Nanobody design against a Nocardia stercoris kinase

Our target is a serine/threonine protein kinase from Nocardia stercoris, possibly just one domain of it.

Target sequence: MAAAGPAEASTAWGAASVCGSGYWPLDQHSLGISTVYLAYNGSTDCVVNWLDTAHEGQRTFLGADVETAALRQDDYDFYYHYAGPVRLNAPGQCIYWGGMVGTDANHLSGNWQSGASHCN

Starting nanobody, numbered sequentially along the chain: QVQLVESGGGLVQAGDSLRLSCAASGLTGSIYAMGWFRQAPGREREFVASISSSGITFYGTDSVKGRFAISRDNAKNTMYLQMNSLKPEDTAVYYCAALIEDSGGKYYTYWGQGTQVTVSS

Co-folded model of the target and the binder:
């Protein structure tokens, strides 16, 4: 079944679509000018940090991350739309997921990581 | 076999409300997420709303947000979509979908057959 077309703006379904086939939105957290989305396909967690409509298309420092006690995947750089997708297969483990946004790595307007969550 | 069955569709006038239901049966495992999609003739299927196992809700577009409300009754394995202030542009076949664990522990997306919603001006 074809997914809905790419999101024109930051949405949970748009992020799940970027993560890949079979991903469903699970959670999200706003960083003000972007939103960090958590999605899951039944085996793998995926994180995308997507600029809001007002800032999409502007070169912005963005980061997305997902980790366990032992493993971490992240994506930090200057982007025009979103950071990620970053993915981690962590069966039976809690994850920590998050992101950051700003004008550069030293001038962040949002920075957040979850507590232990999604402990399959 | 897992089945998802939609109900509650119909023909209504602009400004009316409808409540769609999606009942899941034949489960061998848990339902991880449930959602609604819609498809109008000649258009791609679009995401309307979903609800995660923890009860967190997601909506597709701003025009749906504030007018539509998704909810879930875990005891009945049933999901609902309350659609208020309906507009002709909401006319579509509405499909229930869910991410469901099978007996082997793997998750798959299952789809219902759809229910027609028609909103006349």
């Amino acid at each position: 079944m074809a997914a809905a077309g790419p999101a024109e703006a930051s949405t949970a379904w748009g992020a799940a679509s970027v993560c890949g086939s079979g991903y469903w939105p699970l959670d999200q957290h706003s960083l003000g000018i972007s939103t960090v989305y958590l999605a899951y396909n039944g085996s793998t967690d995926c994180v995308v940090n997507w600029l809001d409509t007002a800032h999409e298309g502007q070169r912005t420092f963005l980061g997305a991350d997902v980790e366990t006690a032992a493993l971490r995947q992240d994506d930090y750089d200057f982007y025009y739309h979103y950071a990620g997708p970053v993915r981690l297969n962590a069966p039976g483990q809690c994850i920590y997921w998050g992101g950051m946004v700003g004008t550069d790595a030293n001038h962040l307007s949002g920075n957040w990581q979850s507590g232990a969550s999604h402990c399959n | 076999q897992v089945q998802l069955v939609e109900s509650g569709g119909g023909l209504v006038q602009a400004g009316d409300s409808l409540r769609l239901s999606c009942a899941a049966s034949g489960l061998t495992g848990s339902i991880y997420a449930m959602g609604w999609f819609r498809q109008a003739p000649g258009r791609e299927r679009e995401f309307v709303a979903s609800i995660s196992s923890s009860g967190i809700t997601f909506y597709g577009t701003d025009s749906v947000k504030g007018r539509f409300a998704i909810s879930r009754d875990n005891a009945k394995n049933t999901m609902y979509l309350q659609m208020n202030s309906l507009k002709p542009e909401d006319t579509a076949v509405y499909y229930c979908a869910a991410l469901i664990e099978d007996s082997g522990g793997k998750y798959y997306t299952y789809w219902g057959q759809g229910t027609q919603v028609t909103v006349s001006s």

Every structure and outcome here is a computed view of the interface, and none is a laboratory measurement.

Round 1. Variant Thr57Lys behaves, in the prediction, as a binder equivalent to the starting design. Position 57 lies in the nanobody's CDR2, and neither threonine nor lysine makes steady contact with the target. The added length and positive charge apparently have nothing to act on. The starting design remains our template, the best design so far, on which the next swap is made.

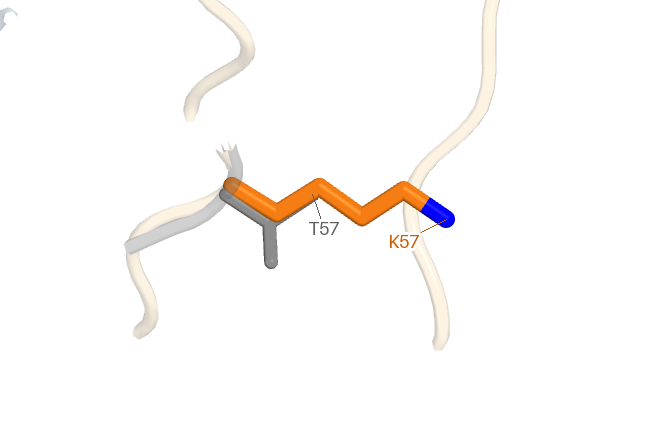
Thr57Lys, with the old side chain in gray and the new one in orange; target residues, blue in these close-ups, are too distant to be drawn here. Here and below, any dashes link polar atoms that lie close in one sampled model; the text counts only contacts that most of the models share.

Round 2. For Tyr32Glu, in CDR1, the predicted effect is affinity-enhancing. The tyrosine rests against the target's Leu26, Tyr40 and His118, and hydrogen-bonds to His118 and Asn120. Glutamate gives up the packing against His118 but keeps the rest, including both hydrogen bonds. A carboxylate is a strong acceptor, so it may suit these polar loop residues better than a hydroxyl does. Glu32 goes into the template.

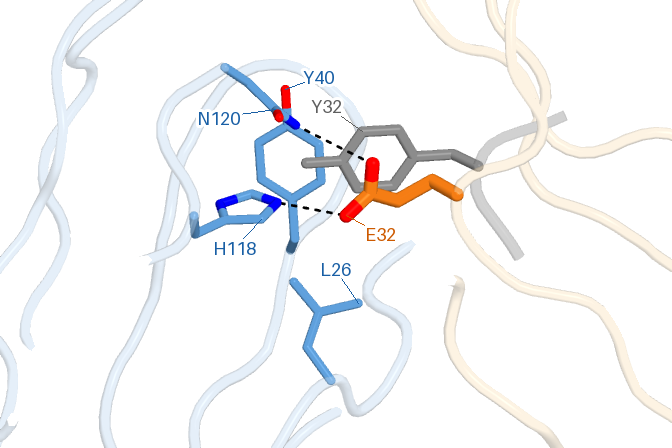
Tyr32Glu beside the target's Leu26, Tyr40, His118 and Asn120.

Round 3. Swapping in Ala97Val is expected to leave the nanobody a much weaker binder. This alanine, at the base of CDR3, lies against Trp24 on a target strand. With valine, the model cannot place the nanobody with confidence, so we have no new contacts to read. A branched side chain plausibly needs more room than the tryptophan leaves. We keep alanine.

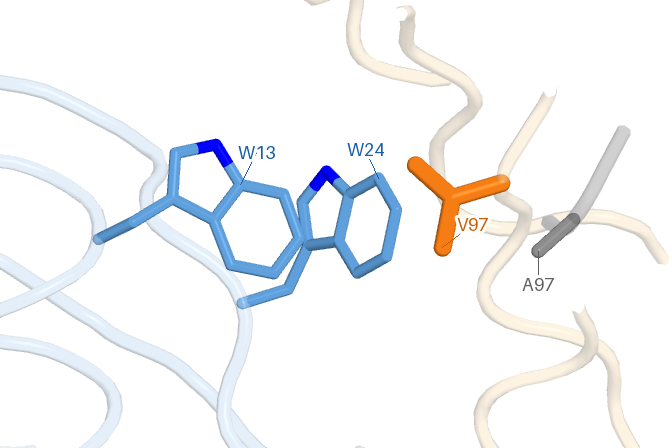
Ala97Val with the target's Trp13 and Trp24.

Round 4. Glu32His: a far worse binder, by prediction. Histidine still touches the target's Tyr40, but the contact with Leu26 is gone, as are the hydrogen bonds to His118 and Asn120. Tyrosine and glutamate both make those bonds, which suggests that the position needs a polar tip with enough reach, and that the compact imidazole ring cannot supply it. Glu32 stays.

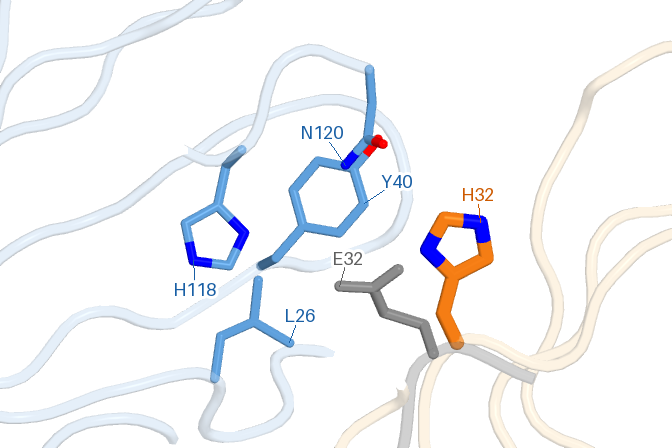
Glu32His among the target's Leu26, Tyr40, His118 and Asn120.

Round 5. If we introduce Leu99Trp, what we expect to see is much looser binding. In the template, this CDR3 leucine nestles against the target's Trp24 and the loop residue Asn41. The variant has no reliable modelled arrangement. Tryptophan is hydrophobic too, but its broad, rigid ring may be the wrong shape for the space that leucine fills. The template is unchanged.

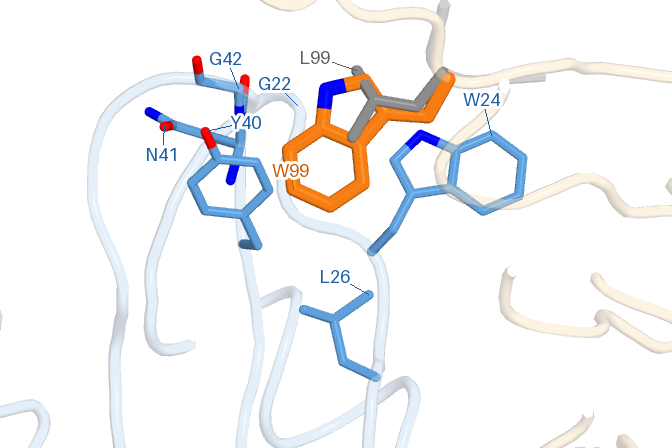
Leu99Trp laid onto the template's pose, with the target's Gly22, Trp24, Leu26, Tyr40, Asn41 and Gly42.

Round 6. Gly35Ser is predicted to weaken binding sharply. This glycine, at the end of CDR1, only grazes the target's Trp24, yet with serine the model no longer settles on a binding position. So light a contact does not explain the loss. Even a small side chain might crowd the tryptophan or disturb the nanobody's own packing. We stay with glycine.

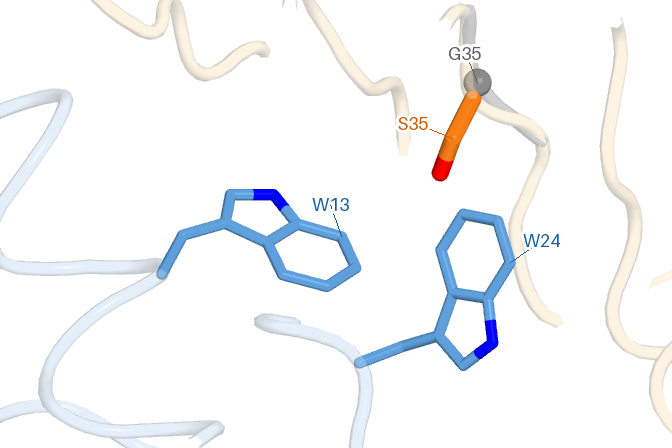
Gly35Ser overlaid on the template's pose, near the target's Trp13 and Trp24.

Round 7. Variant Ser52Trp is modelled as a severely compromised binder. In the template, this CDR2 serine sits against the target's Leu26 and hydrogen-bonds to its backbone. With tryptophan, the nanobody adopts a different pose, in which residue 52 meets the target's Trp24 instead. The likely reading is that a small hydroxyl fits close to the strand, where a bulky ring cannot. Serine is retained.

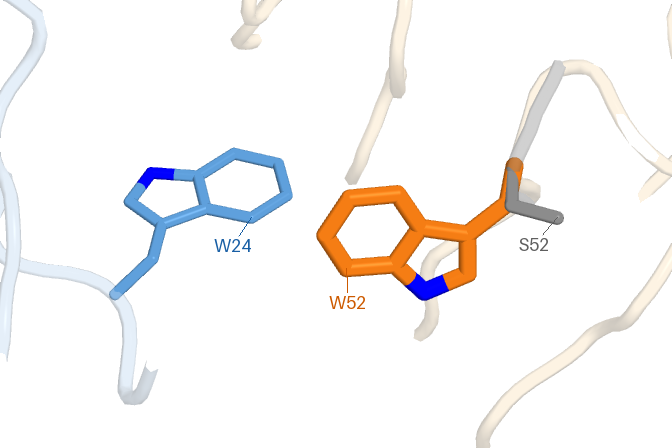
Ser52Trp with the target's Trp24, the template laid onto the variant's pose.

Round 8. For Leu99Val, the computed effect is strongly affinity-reducing. We give up leucine's contacts with the target's Trp24 and Asn41, and no dependable pose takes their place. Valine is shorter and branches nearer the backbone, so it may fail to span the gap. With both a larger and a smaller hydrophobic residue faring badly, shape seems to matter here. Leu99 remains.

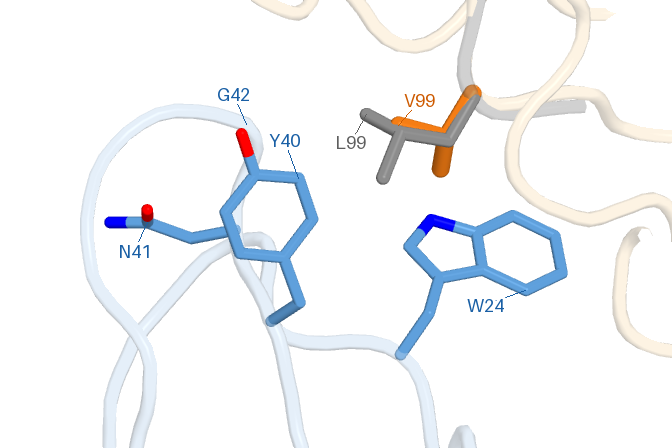
Leu99Val placed on the template's pose, with the target's Trp24, Tyr40, Asn41 and Gly42.

Round 9. Swapping in Ala97Tyr should, by prediction, leave us with a far weaker binder. We might imagine an aromatic ring stacking on the target's Trp24, where the alanine's methyl group now rests, but the model finds no convincing complex. Together with the valine result, this points to a space too tight for much more than a methyl. Alanine stays in the template.

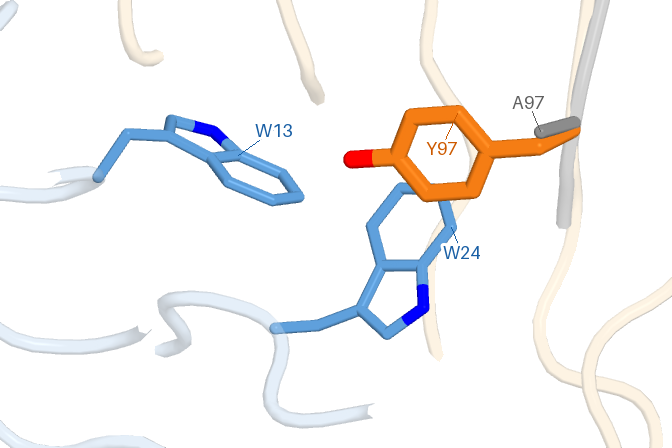
Ala97Tyr superimposed on the template's pose, beside the target's Trp13 and Trp24.

Round 10. Ser54Phe: a better binder in the prediction. The CDR2 serine merely brushes the target's Leu26, whereas phenylalanine lies against its Asp27 and His118, reaching both a strand and a loop. Elsewhere, the nanobody's Glu32 picks up packing with His118, and its framework Phe37 with the target's Trp24. The ring probably covers surface that serine leaves unused. We carry Phe54 forward alongside Glu32.

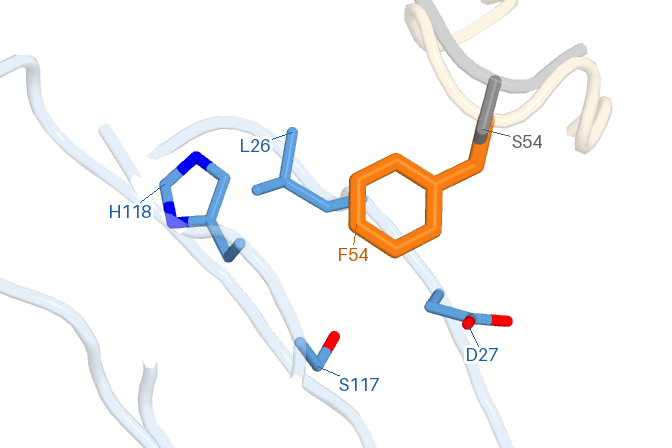
Ser54Phe with the target's Leu26, Asp27, Ser117 and His118.

Round 11. If we introduce Thr57Lys on this newer template, the model shows essentially steady binding. As before, neither side chain has a lasting contact with the target. Changing nearby position 54 evidently has not drawn this part of CDR2 into the interface. With nothing gained, we keep threonine.

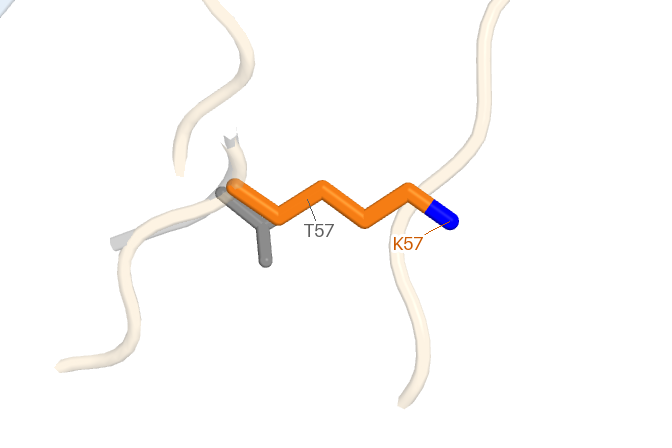
Thr57Lys, with no target residue near enough to be drawn.

Round 12. Phe58Leu is computed to weaken binding greatly. This CDR2 phenylalanine covers the target's strand from Pro25 through Gln28 and also reaches Ala12 on a helix. Leucine keeps the strand contacts but misses Ala12. The nanobody's Phe47 gains a contact with Pro25, but its Ser52 loses both packing and hydrogen bond at Leu26, and its Glu32 stops packing on His118. The full ring may therefore help seat the neighboring residues as well. Phe58 stays.

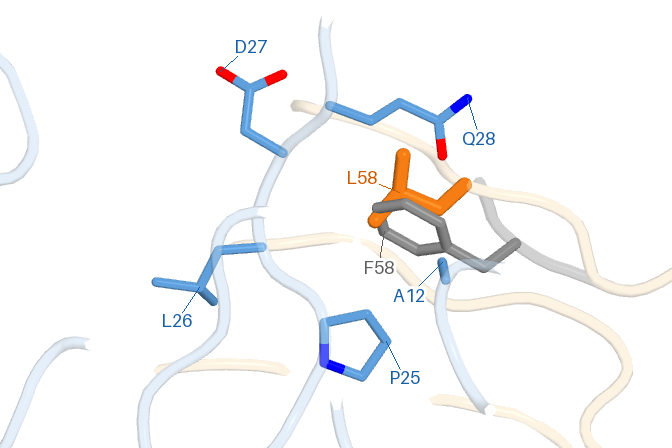
Phe58Leu against the target's Ala12, Pro25, Leu26, Asp27 and Gln28.

Round 13. Variant Thr109Met comes out of the prediction as a badly compromised binder. The CDR3 threonine both touches the target's Trp24 and hydrogen-bonds to it. Methionine is longer and has no hydroxyl, and the variant cannot be positioned with any confidence. The missing bond, the extra length or both could be responsible. We hold on to threonine.

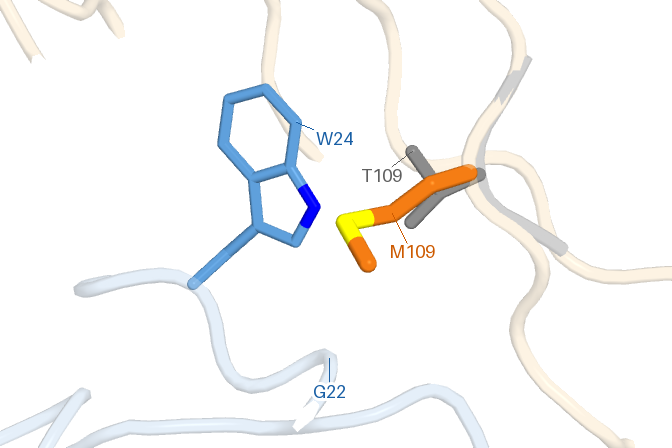
Thr109Met laid onto the template's pose, with the target's Gly22 and Trp24.

Round 14. For Ala33Met, the predicted effect is heavily affinity-reducing. Both side chains at this CDR1 position contact the target's Trp24, but with methionine the pose shifts. The nanobody's Glu32 loses its packing with His118 and its hydrogen bond to Asn120, and its Ser52 loses the bond to the Leu26 backbone. The longer chain seems to act as a wedge, preserving its own contact at the expense of others. Alanine remains.

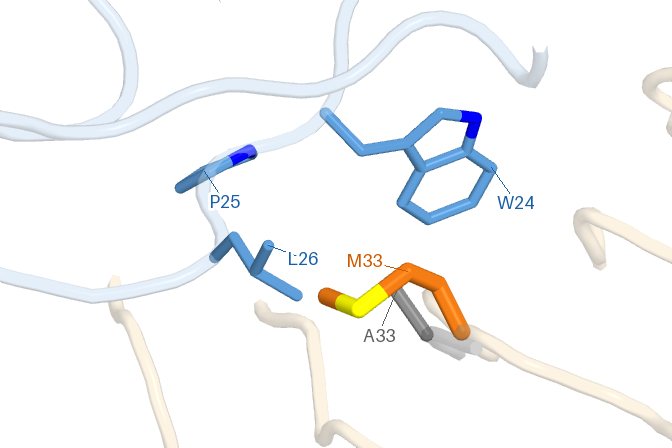
Ala33Met next to the target's Trp24, Pro25 and Leu26.

Round 15. Swapping in Tyr107Gly is expected to make the nanobody a stronger binder. The CDR3 tyrosine leans on the target's Tyr40 and Gly42, while glycine instead forms a backbone-to-backbone hydrogen bond with Gly42. The nanobody's Ser50 moves from the target's Trp24 to Trp13, where it packs and hydrogen-bonds, and its Phe54 gains Leu38. Packing is lost between Glu32 and His118 and between Phe37 and Trp24. Removing the ring may let the two backbones approach and the interface resettle. Gly107 joins the template.

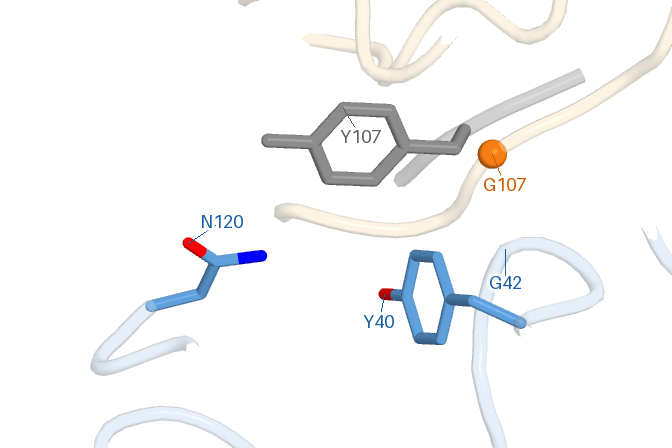
Tyr107Gly with the target's Tyr40, Gly42 and Asn120.

Round 16. Leu99Glu: a much worse binder, according to the model. By now the leucine contacts the target's Trp24, Tyr40, Asn41 and Gly42, and with glutamate we get no trustworthy pose. Burying a charge beside those aromatic rings is probably costly. Taken with tryptophan and valine, this suggests that the site needs both leucine's shape and its nonpolar character. Leucine is kept.

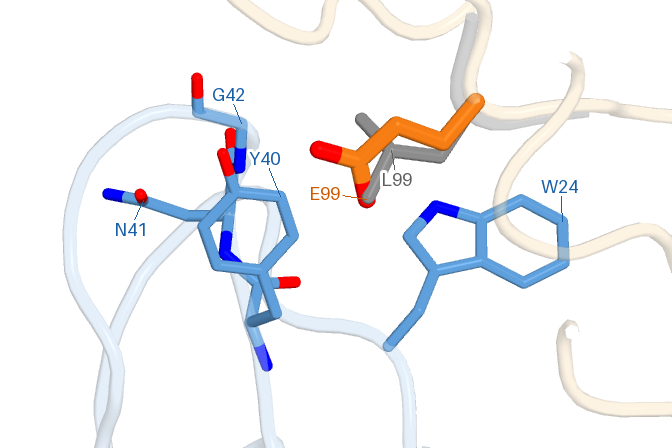
Leu99Glu overlaid on the template's pose, among the target's Trp24, Tyr40, Asn41 and Gly42.

The best design overall is Tyr32Glu+Ser54Phe+Tyr107Gly. It has a confidently modelled interface and is predicted to bind far better than the starting nanobody.

Final sequence: QVQLVESGGGLVQAGDSLRLSCAASGLTGSIEAMGWFRQAPGREREFVASISSFGITFYGTDSVKGRFAISRDNAKNTMYLQMNSLKPEDTAVYYCAALIEDSGGKGYTYWGQGTQVTVSS

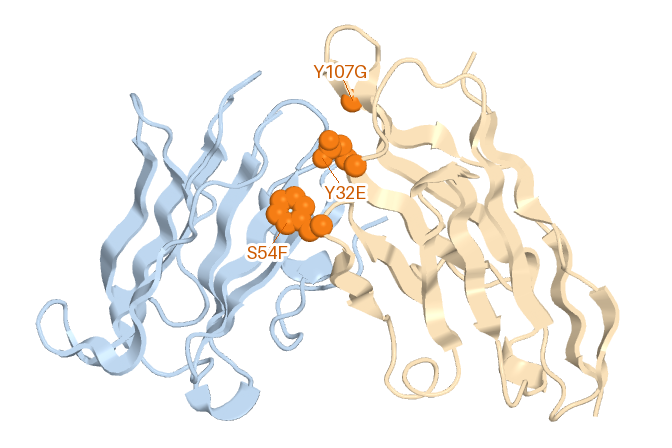
The final complex, with the target in pale blue, the nanobody in pale orange, and the changes Tyr32Glu, Ser54Phe and Tyr107Gly marked by orange spheres.

So what does this target want from a binder? Around its Trp24, the predictions favor a close fit that is easily upset: alanine at nanobody positions 33 and 97, glycine at 35, leucine at 99 and a hydrogen-bonding threonine at 109.

Along the target's strand at Leu26, they favor a small serine at nanobody position 52, bonded to the backbone, with phenylalanines at 54 and 58 covering the surface on either side. The target's His118 and Asn120 call for a hydrogen-bonding partner at position 32, where glutamate does best of the residues tried. At the target's Gly42, the preference is for glycine at 107 and a direct backbone bond. The final model also has the nanobody's Phe37, Phe47 and Ser50 against the target's Trp13, Ile56 against Asp27, and Glu101 hydrogen-bonded to Tyr40, though none of these positions is tested by a swap.

The predictions argue against added bulk at nanobody positions 33, 35, 52 and 97, against trading Leu99 for something larger, smaller or charged, and against histidine at 32, leucine at 58 or methionine at 109. Position 57, away from the target, appears indifferent to lysine. On this surface, they favor preserving the snug fit around Trp24 and seeking gains in the contacts that surround it.